# Changing a nanobody's interface with a DUF5615 protein

The target is a DUF5615 domain-containing protein from a Chloroflexota bacterium, and the binder is a nanobody. All structures and outcomes here come from computation, not experiment.

Target sequence: MAAARLLLDAHIPKAVGEGLSRLGVAAVSVADWRGGDLRAADDATLLHAAAAEALVLVTFDLRTIPVLLKEWAETGQRHAGVVLVDDRTLRSGDVGPLVRALAGLVADVSADWTDRVVFLRKADPT

Starting nanobody: QVQLVESGGGLVQAGDSLRVSCAGSGFDFEYFLMGWFRQAPGKEREFVASIILEILDFYADSVRGRFTISRDNAESMMYLQMNSLKPEDTAVYYCAAQTELYRRRGFLERADYWGQGTQVTVSS

The two are predicted to dock like this:
């Protein structure tokens, strides 16, 4: 199994991607991915592009992305995984906590991320 | 400790409606995939419906259009509204909760927590 590669929502600070990289986690921001071609893309386009490149989408969008995921499930479309973040649990500016939570979530390189959807939870202290 | 407690089961006639409920405690209710399974005598437990957040609902083909799942995250409650009930809907209905928000086949087969079940009996 290959390690998960993350696509970070444009609202996620660049420092999160940099922190993940220092821990050996492959991550790219929507702001920089493909030279930024997709930073203004609607959610459906972003989800399709992430799926096509086998990227796990990390997003704070709890309005549009979940609705698209239901539609995809009902029509048999596959994706490479989605991590939903509720800003009441982890704010986009919480760089250290986000890095720790995301790194912990993807630490098991044998996990299958195909069609997986989870909420990001805070990492355990320690 | 996680607890899931079903209620609202009973005996009804074919064509009737019934609403069963599940109360959750001991976990961050809103961040779990919640769902209903059912088990008729002599059969394997089967998926009925599941819901993520308060809006992302999924149904088994046998109940689609007749059953509606909902949840109230503020009250840590989940519901199953069962309309146009048929004798083949007779089963013990189980509440389930899972941290993996897997959308469909197989994900609730691995649910982390289960309730005790509530009996629904539909007579002809």

Numbering is sequential along each chain, not by an antibody scheme. In the binder's CDR1, Asp28 and Glu30 form salt bridges with target Arg121 and Arg88, while Tyr31 hydrogen-bonds to target Asp86 and Thr89. In CDR2, Leu53 lies against target Pro66 and Phe119, and Leu56, Asp57 and Phe58 surround Lys70 on a target helix. In CDR3, Glu100 pairs with target Arg116, and Leu101 makes a backbone hydrogen bond to Val117 on a target strand.

Each mutant changes the binder and is compared with the parent sequence, the best design so far.

## D57T and Y102N

Problem: How do D57T and Y102N affect computed binding?

Solution: It goes down. In the parent, Asp57 forms a salt bridge with target Lys70, and Tyr102 grazes target Asp115, Arg116 and Val117. Threonine gives up the charge and asparagine the ring, but the mutant has no reliable pose to show which matters.

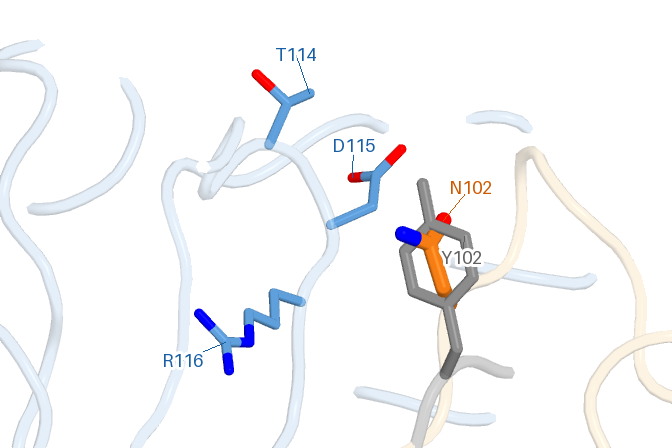
Y102N near target Thr114, Asp115 and Arg116, with the old side chain gray, the new one orange and the target blue. Each close-up shows one of several predicted models, with close polar atoms joined by dashes; the description keeps to bonds found in a majority of the models.

## Y31A and L56Y

Problem: Are Y31A and L56Y favorable?

Solution: The pair is computed to be unfavorable, and its placement is uncertain. Alanine cannot reproduce Tyr31's side-chain hydrogen bonds or its packing against target Asp86 and Phe119. Tyrosine also adds bulk where Leu56 meets target Pro66 and Lys70.

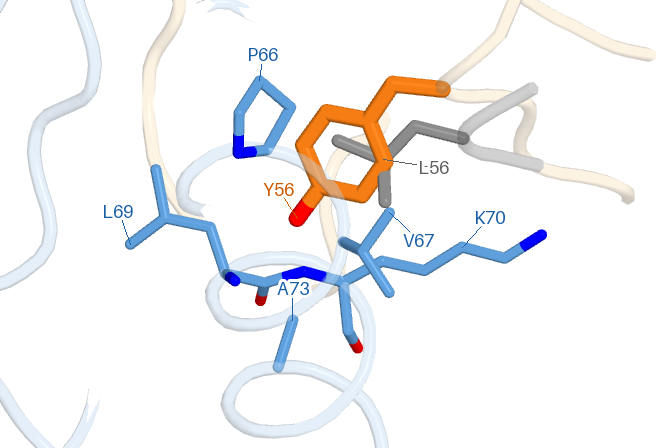
L56Y beside target Pro66, Val67 and Lys70.

## F32Y and L53S

Problem: How does a mutant with F32Y and L53S compare?

Solution: It is inferior by the score, with no dependable pose. Phe32 only brushes target Arg121, whereas Leu53 covers target Pro66 and Phe119. Putting small, polar serine on that hydrophobic patch is the likelier cause.

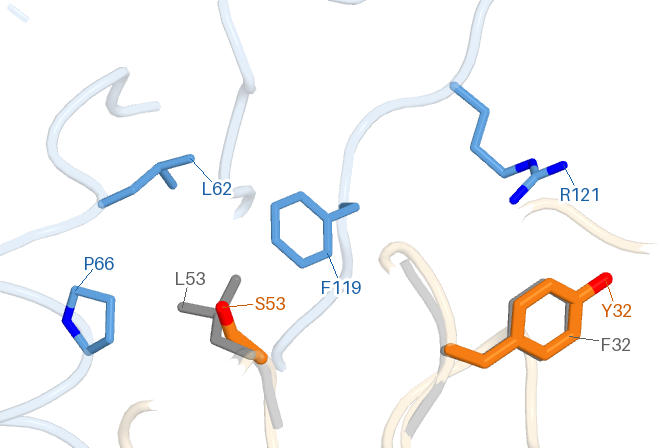
L53S and F32Y, overlaid on the parent's pose, with target Pro66, Phe119 and Arg121.

## E30R and L101Y

Problem: What follows from E30R and L101Y?

Solution: Computed binding falls, and the model cannot place the mutant confidently. Arginine would suit nearby target Asp86 but repel Glu30's partner, target Arg88. Tyrosine may be too bulky where Leu101 rests on target Val117, Val118 and Phe119.

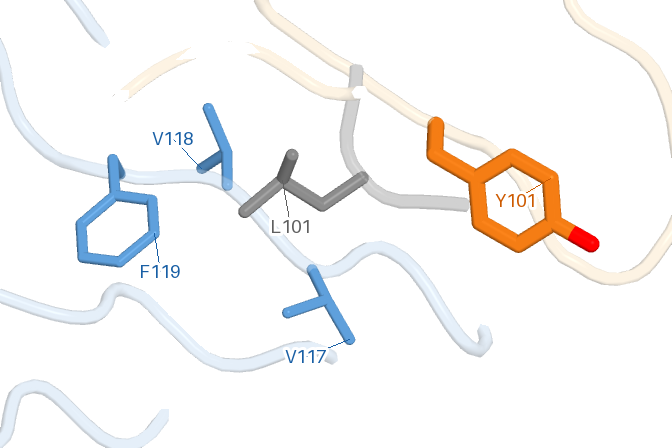
L101Y beside target Val117, Val118 and Phe119.

## D57Y and R103M

Problem: What do D57Y and R103M do?

Solution: Together they are computed to be unfavorable. Asp57's salt bridge to target Lys70 is again removed, while Arg103 has no consistent contact to lose. With the pose unresolved, the cause stays open.

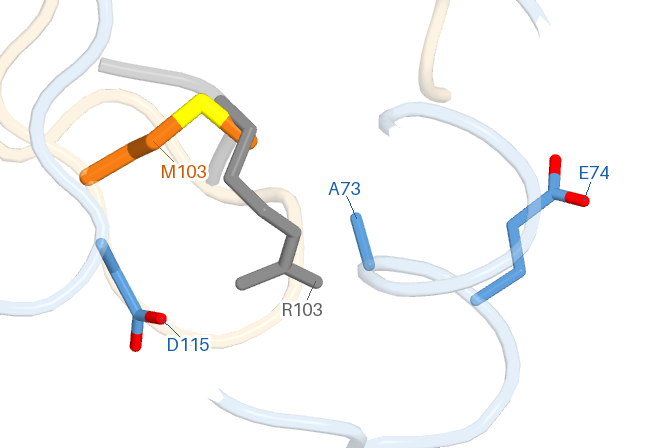
R103M, overlaid on the parent's pose, near target Ala73, Glu74 and Asp115.

## Y102S and R104Y

Problem: Do Y102S and R104Y raise or lower computed binding?

Solution: They lower it, leaving no trustworthy pose. Tyr102 only skims target residues 115 to 117, and Arg104 target Ala73 and Glu74. Such light contacts do not explain the result.

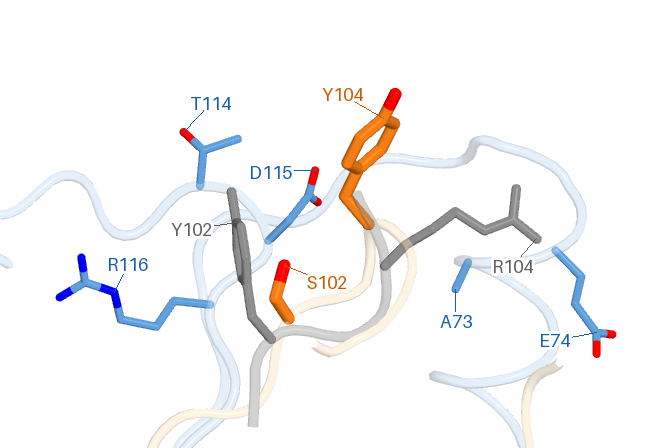
Y102S and R104Y near target Ala73, Glu74, Asp115 and Arg116.

## Y31H and I52M

Problem: How do Y31H and I52M fare?

Solution: This mutant is superior by the score and becomes the parent sequence. His31 loses the hydrogen bond to target Thr89 but keeps the one to Asp86 and still packs against Asp86 and Phe119. Unlike Ile52, which has no steady contact, the longer Met52 reaches target Val117 and Phe119. That added hydrophobic packing plausibly helps, though neither change is tested alone.

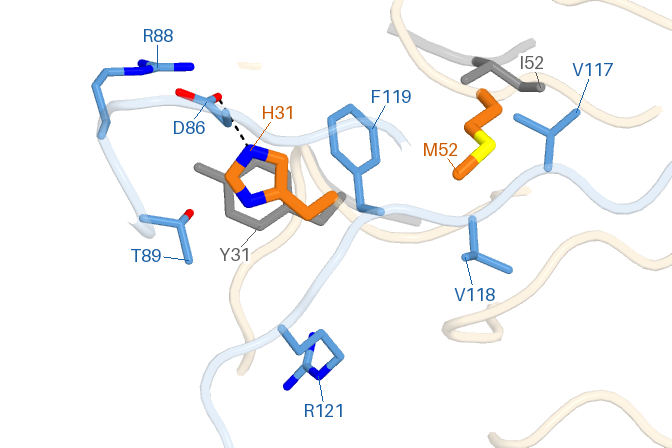
Y31H and I52M with target Asp86, Thr89, Val117 and Phe119.

## M52L and I55L

Problem: What is the effect of M52L and I55L?

Solution: Computed binding is about level, so the parent stays. Leu52 only grazes target Val117 and Phe119, and Leu55, like Ile55, sits loosely by the target helix. Methionine's closer packing therefore seems dispensable here.

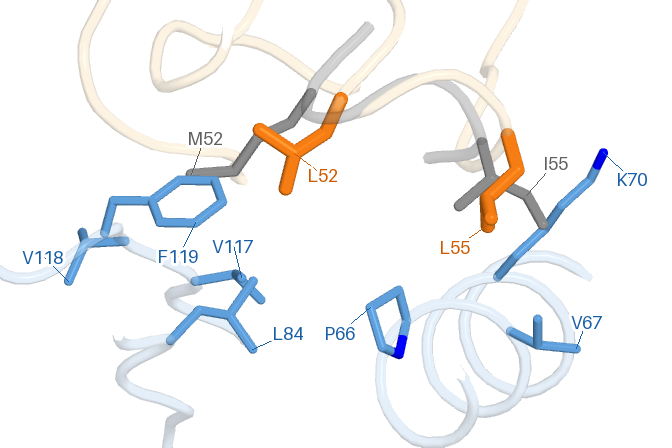
I55L and M52L near target Val67, Lys70, Val117 and Phe119.

## E30F and L56Y

Problem: How do E30F and L56Y compare with the parent?

Solution: The score hardly moves, and neither is kept. Phe30 gives up the salt bridge to target Arg88, but avoids the like charge of Asp86 and packs against Leu62 and Phe119. Tyr56 retains target Pro66 and Lys70, trading Leu69 for Val67. Gains and losses may cancel.

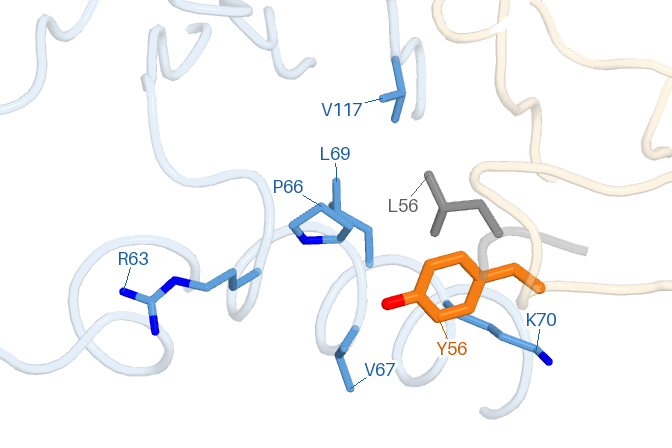
L56Y among target Pro66, Val67, Leu69 and Lys70.

## M52Y and L101I

Problem: Where do M52Y and L101I take computed binding?

Solution: It drops, although Tyr52 keeps its packing and adds a hydrogen bond to target Phe119's backbone, and Ile101 still holds target Val117. Elsewhere, Ile55 gains a backbone hydrogen bond to target Lys70 and Arg104 a salt bridge to target Asp115, while Leu56 leaves target Pro66. The contacts give no clear explanation.

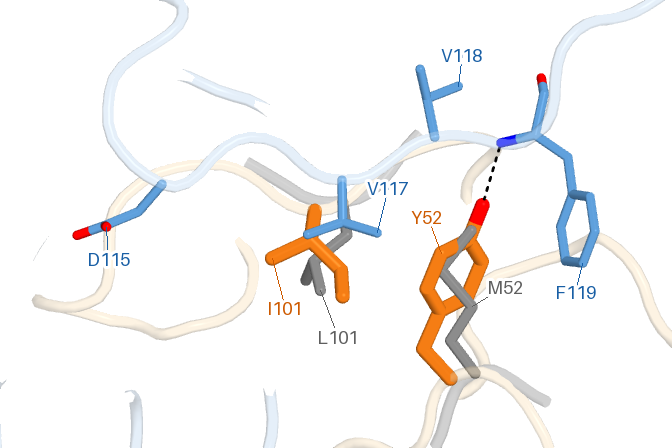
L101I and M52Y beside target Val117, Val118 and Phe119.

## E100Q and Y102S

Problem: What happens with E100Q and Y102S?

Solution: Computed binding is essentially unchanged, and the parent remains. Gln100 still packs against target Val118 but loses the salt bridge to Arg116. Ser102 loses the hydrogen bond and packing that Tyr102 makes with target Asp112 in this parent, and Leu56 again leaves target Pro66. None of these contacts appears essential.

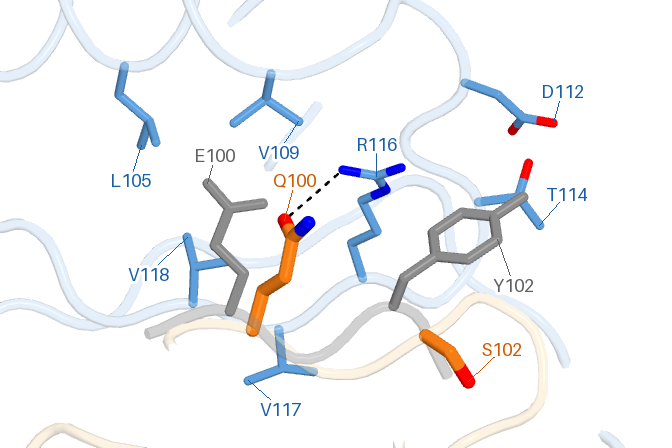
E100Q and Y102S near target Asp112, Arg116 and Val118.

## I55V and E100R

Problem: How is a mutant with I55V and E100R ranked?

Solution: It is inferior by the score. Val55 settles against target Pro66, while Arg100 abandons target Arg116 and Val118 for a salt bridge with Asp108. Since neutral glutamine is tolerated, positive charge near target Arg116 or the lost packing may be responsible.

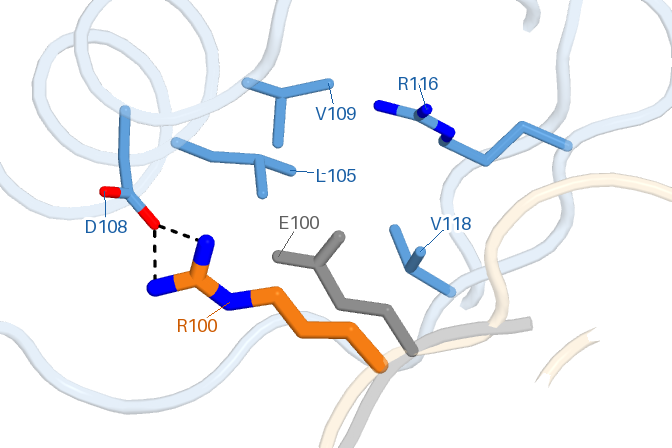
E100R with target Asp108, Arg116 and Val118.

## I55F and D57P

Problem: What results from I55F and D57P?

Solution: Computed binding goes up, and both changes enter the parent sequence. Phe55 lightly touches target Leu62, Arg63 and Val67. Pro57 gives up the salt bridge to target Lys70, while Leu56 gains packing on target Val67. Proline may stiffen CDR2 in a shape that suits the helix, which threonine and tyrosine would not, but its contribution is not isolated.

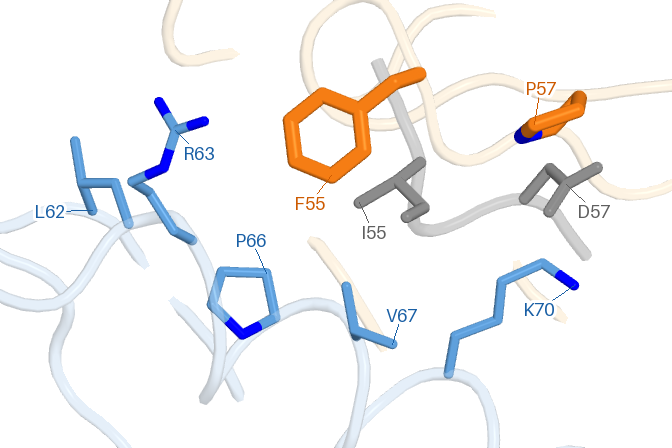
I55F and D57P along target Leu62, Arg63, Val67 and Lys70.

## F55I and L56Y

Problem: How do F55I and L56Y affect this parent?

Solution: They are computed to be strongly unfavorable. Ile55 makes no steady contact, while Tyr56 meets the same target residues as Leu56: Pro66, Val67 and Lys70. Because L56Y appears in an earlier neutral mutant, losing Phe55 is a suspect, though tyrosine may fit poorly beside Pro57. The light contacts lost do not explain so large a fall.

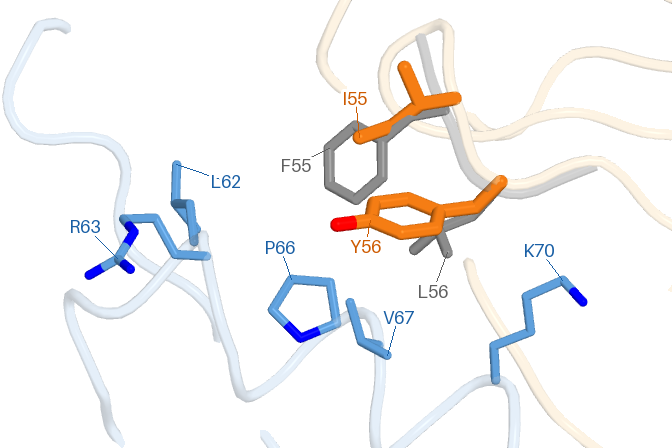
L56Y and F55I with target Leu62, Arg63, Pro66, Val67 and Lys70.

## L53K and T99V

Problem: What do L53K and T99V do to computed binding?

Solution: It falls sharply, and no reliable pose emerges. Thr99 only brushes target Val117, Val118 and Arg121, whereas lysine brings a charge to Leu53's place on target Pro66 and Phe119. Together with the serine mutant, this suggests that position 53 needs a hydrophobic side chain.

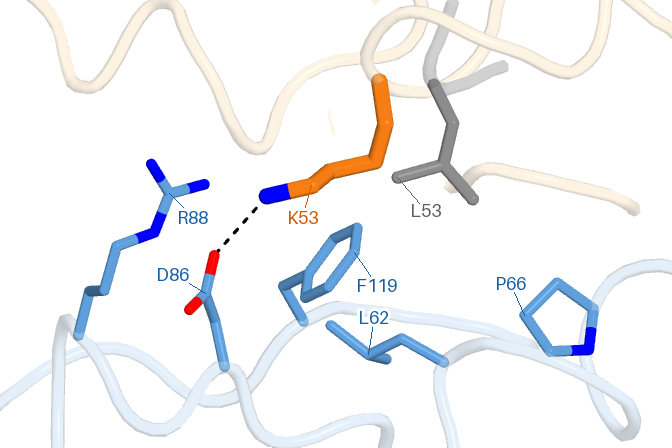
L53K near target Leu62, Pro66 and Phe119.

## F58L and L101M

Problem: Are F58L and L101M favorable?

Solution: They are computed to be favorable and are carried forward. Leu58 keeps Phe58's packing against target Lys70 and adds Glu74. Met101 retains the backbone hydrogen bond to target Val117 and packs against Val117 and Phe119, though no longer Val118. Tyr102 also loses packing on target Val117. Flexible methionine may fit the strand better than tyrosine or β-branched isoleucine, but either change could supply the gain.

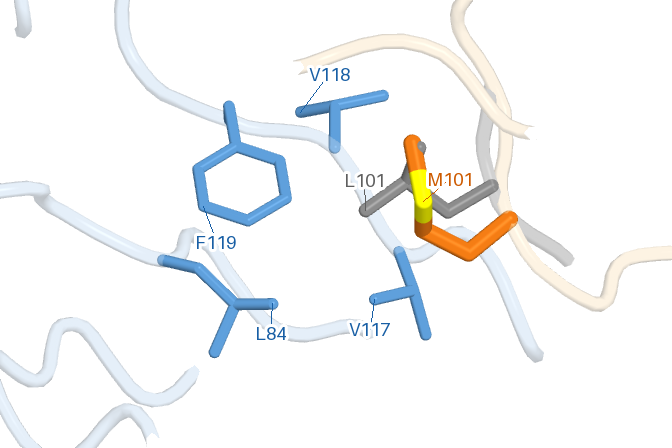
L101M beside target Leu84, Val117, Val118 and Phe119.

## The resulting design

The best design carries Y31H, I52M, I55F, D57P, F58L and L101M. It is far superior to the start by the score, and its interface is predicted with confidence.

Final sequence: QVQLVESGGGLVQAGDSLRVSCAGSGFDFEHFLMGWFRQAPGKEREFVASIMLEFLPLYADSVRGRFTISRDNAESMMYLQMNSLKPEDTAVYYCAAQTEMYRRRGFLERADYWGQGTQVTVSS

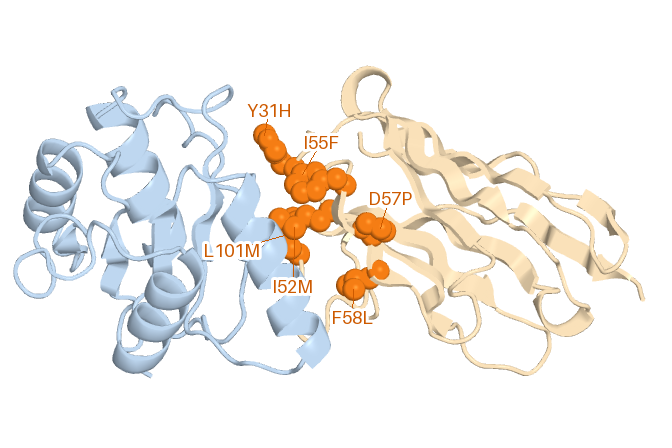
The whole complex, with the target pale blue, the binder pale orange and side chains that differ from the start as orange spheres.

## What this target wants

The predictions favor hydrophobic cover over target Pro66, Val117 and Phe119, supplied by binder Met52, Leu53 and Met101, with the last also hydrogen-bonding through its backbone to target Val117. At binder position 31 they favor a ring that can hydrogen-bond to target Asp86. Along the target helix they favor a nonpolar CDR2, with Phe55, Leu56, Pro57 and Leu58. In the final model, Pro57 makes a backbone hydrogen bond with target Lys70, and Tyr102 packs against target Leu69, Lys70 and Ala73.

Salt bridges from binder Glu30 and Glu100 persist but appear replaceable. Because every change is tested in a pair, the cautions are inferences: avoid polar or charged residues at binder position 53, alanine at 31, arginine at 30 or 100, and tyrosine or isoleucine at 101. Once Phe55 and Pro57 are in place, the predictions favor leaving positions 55 and 56 alone.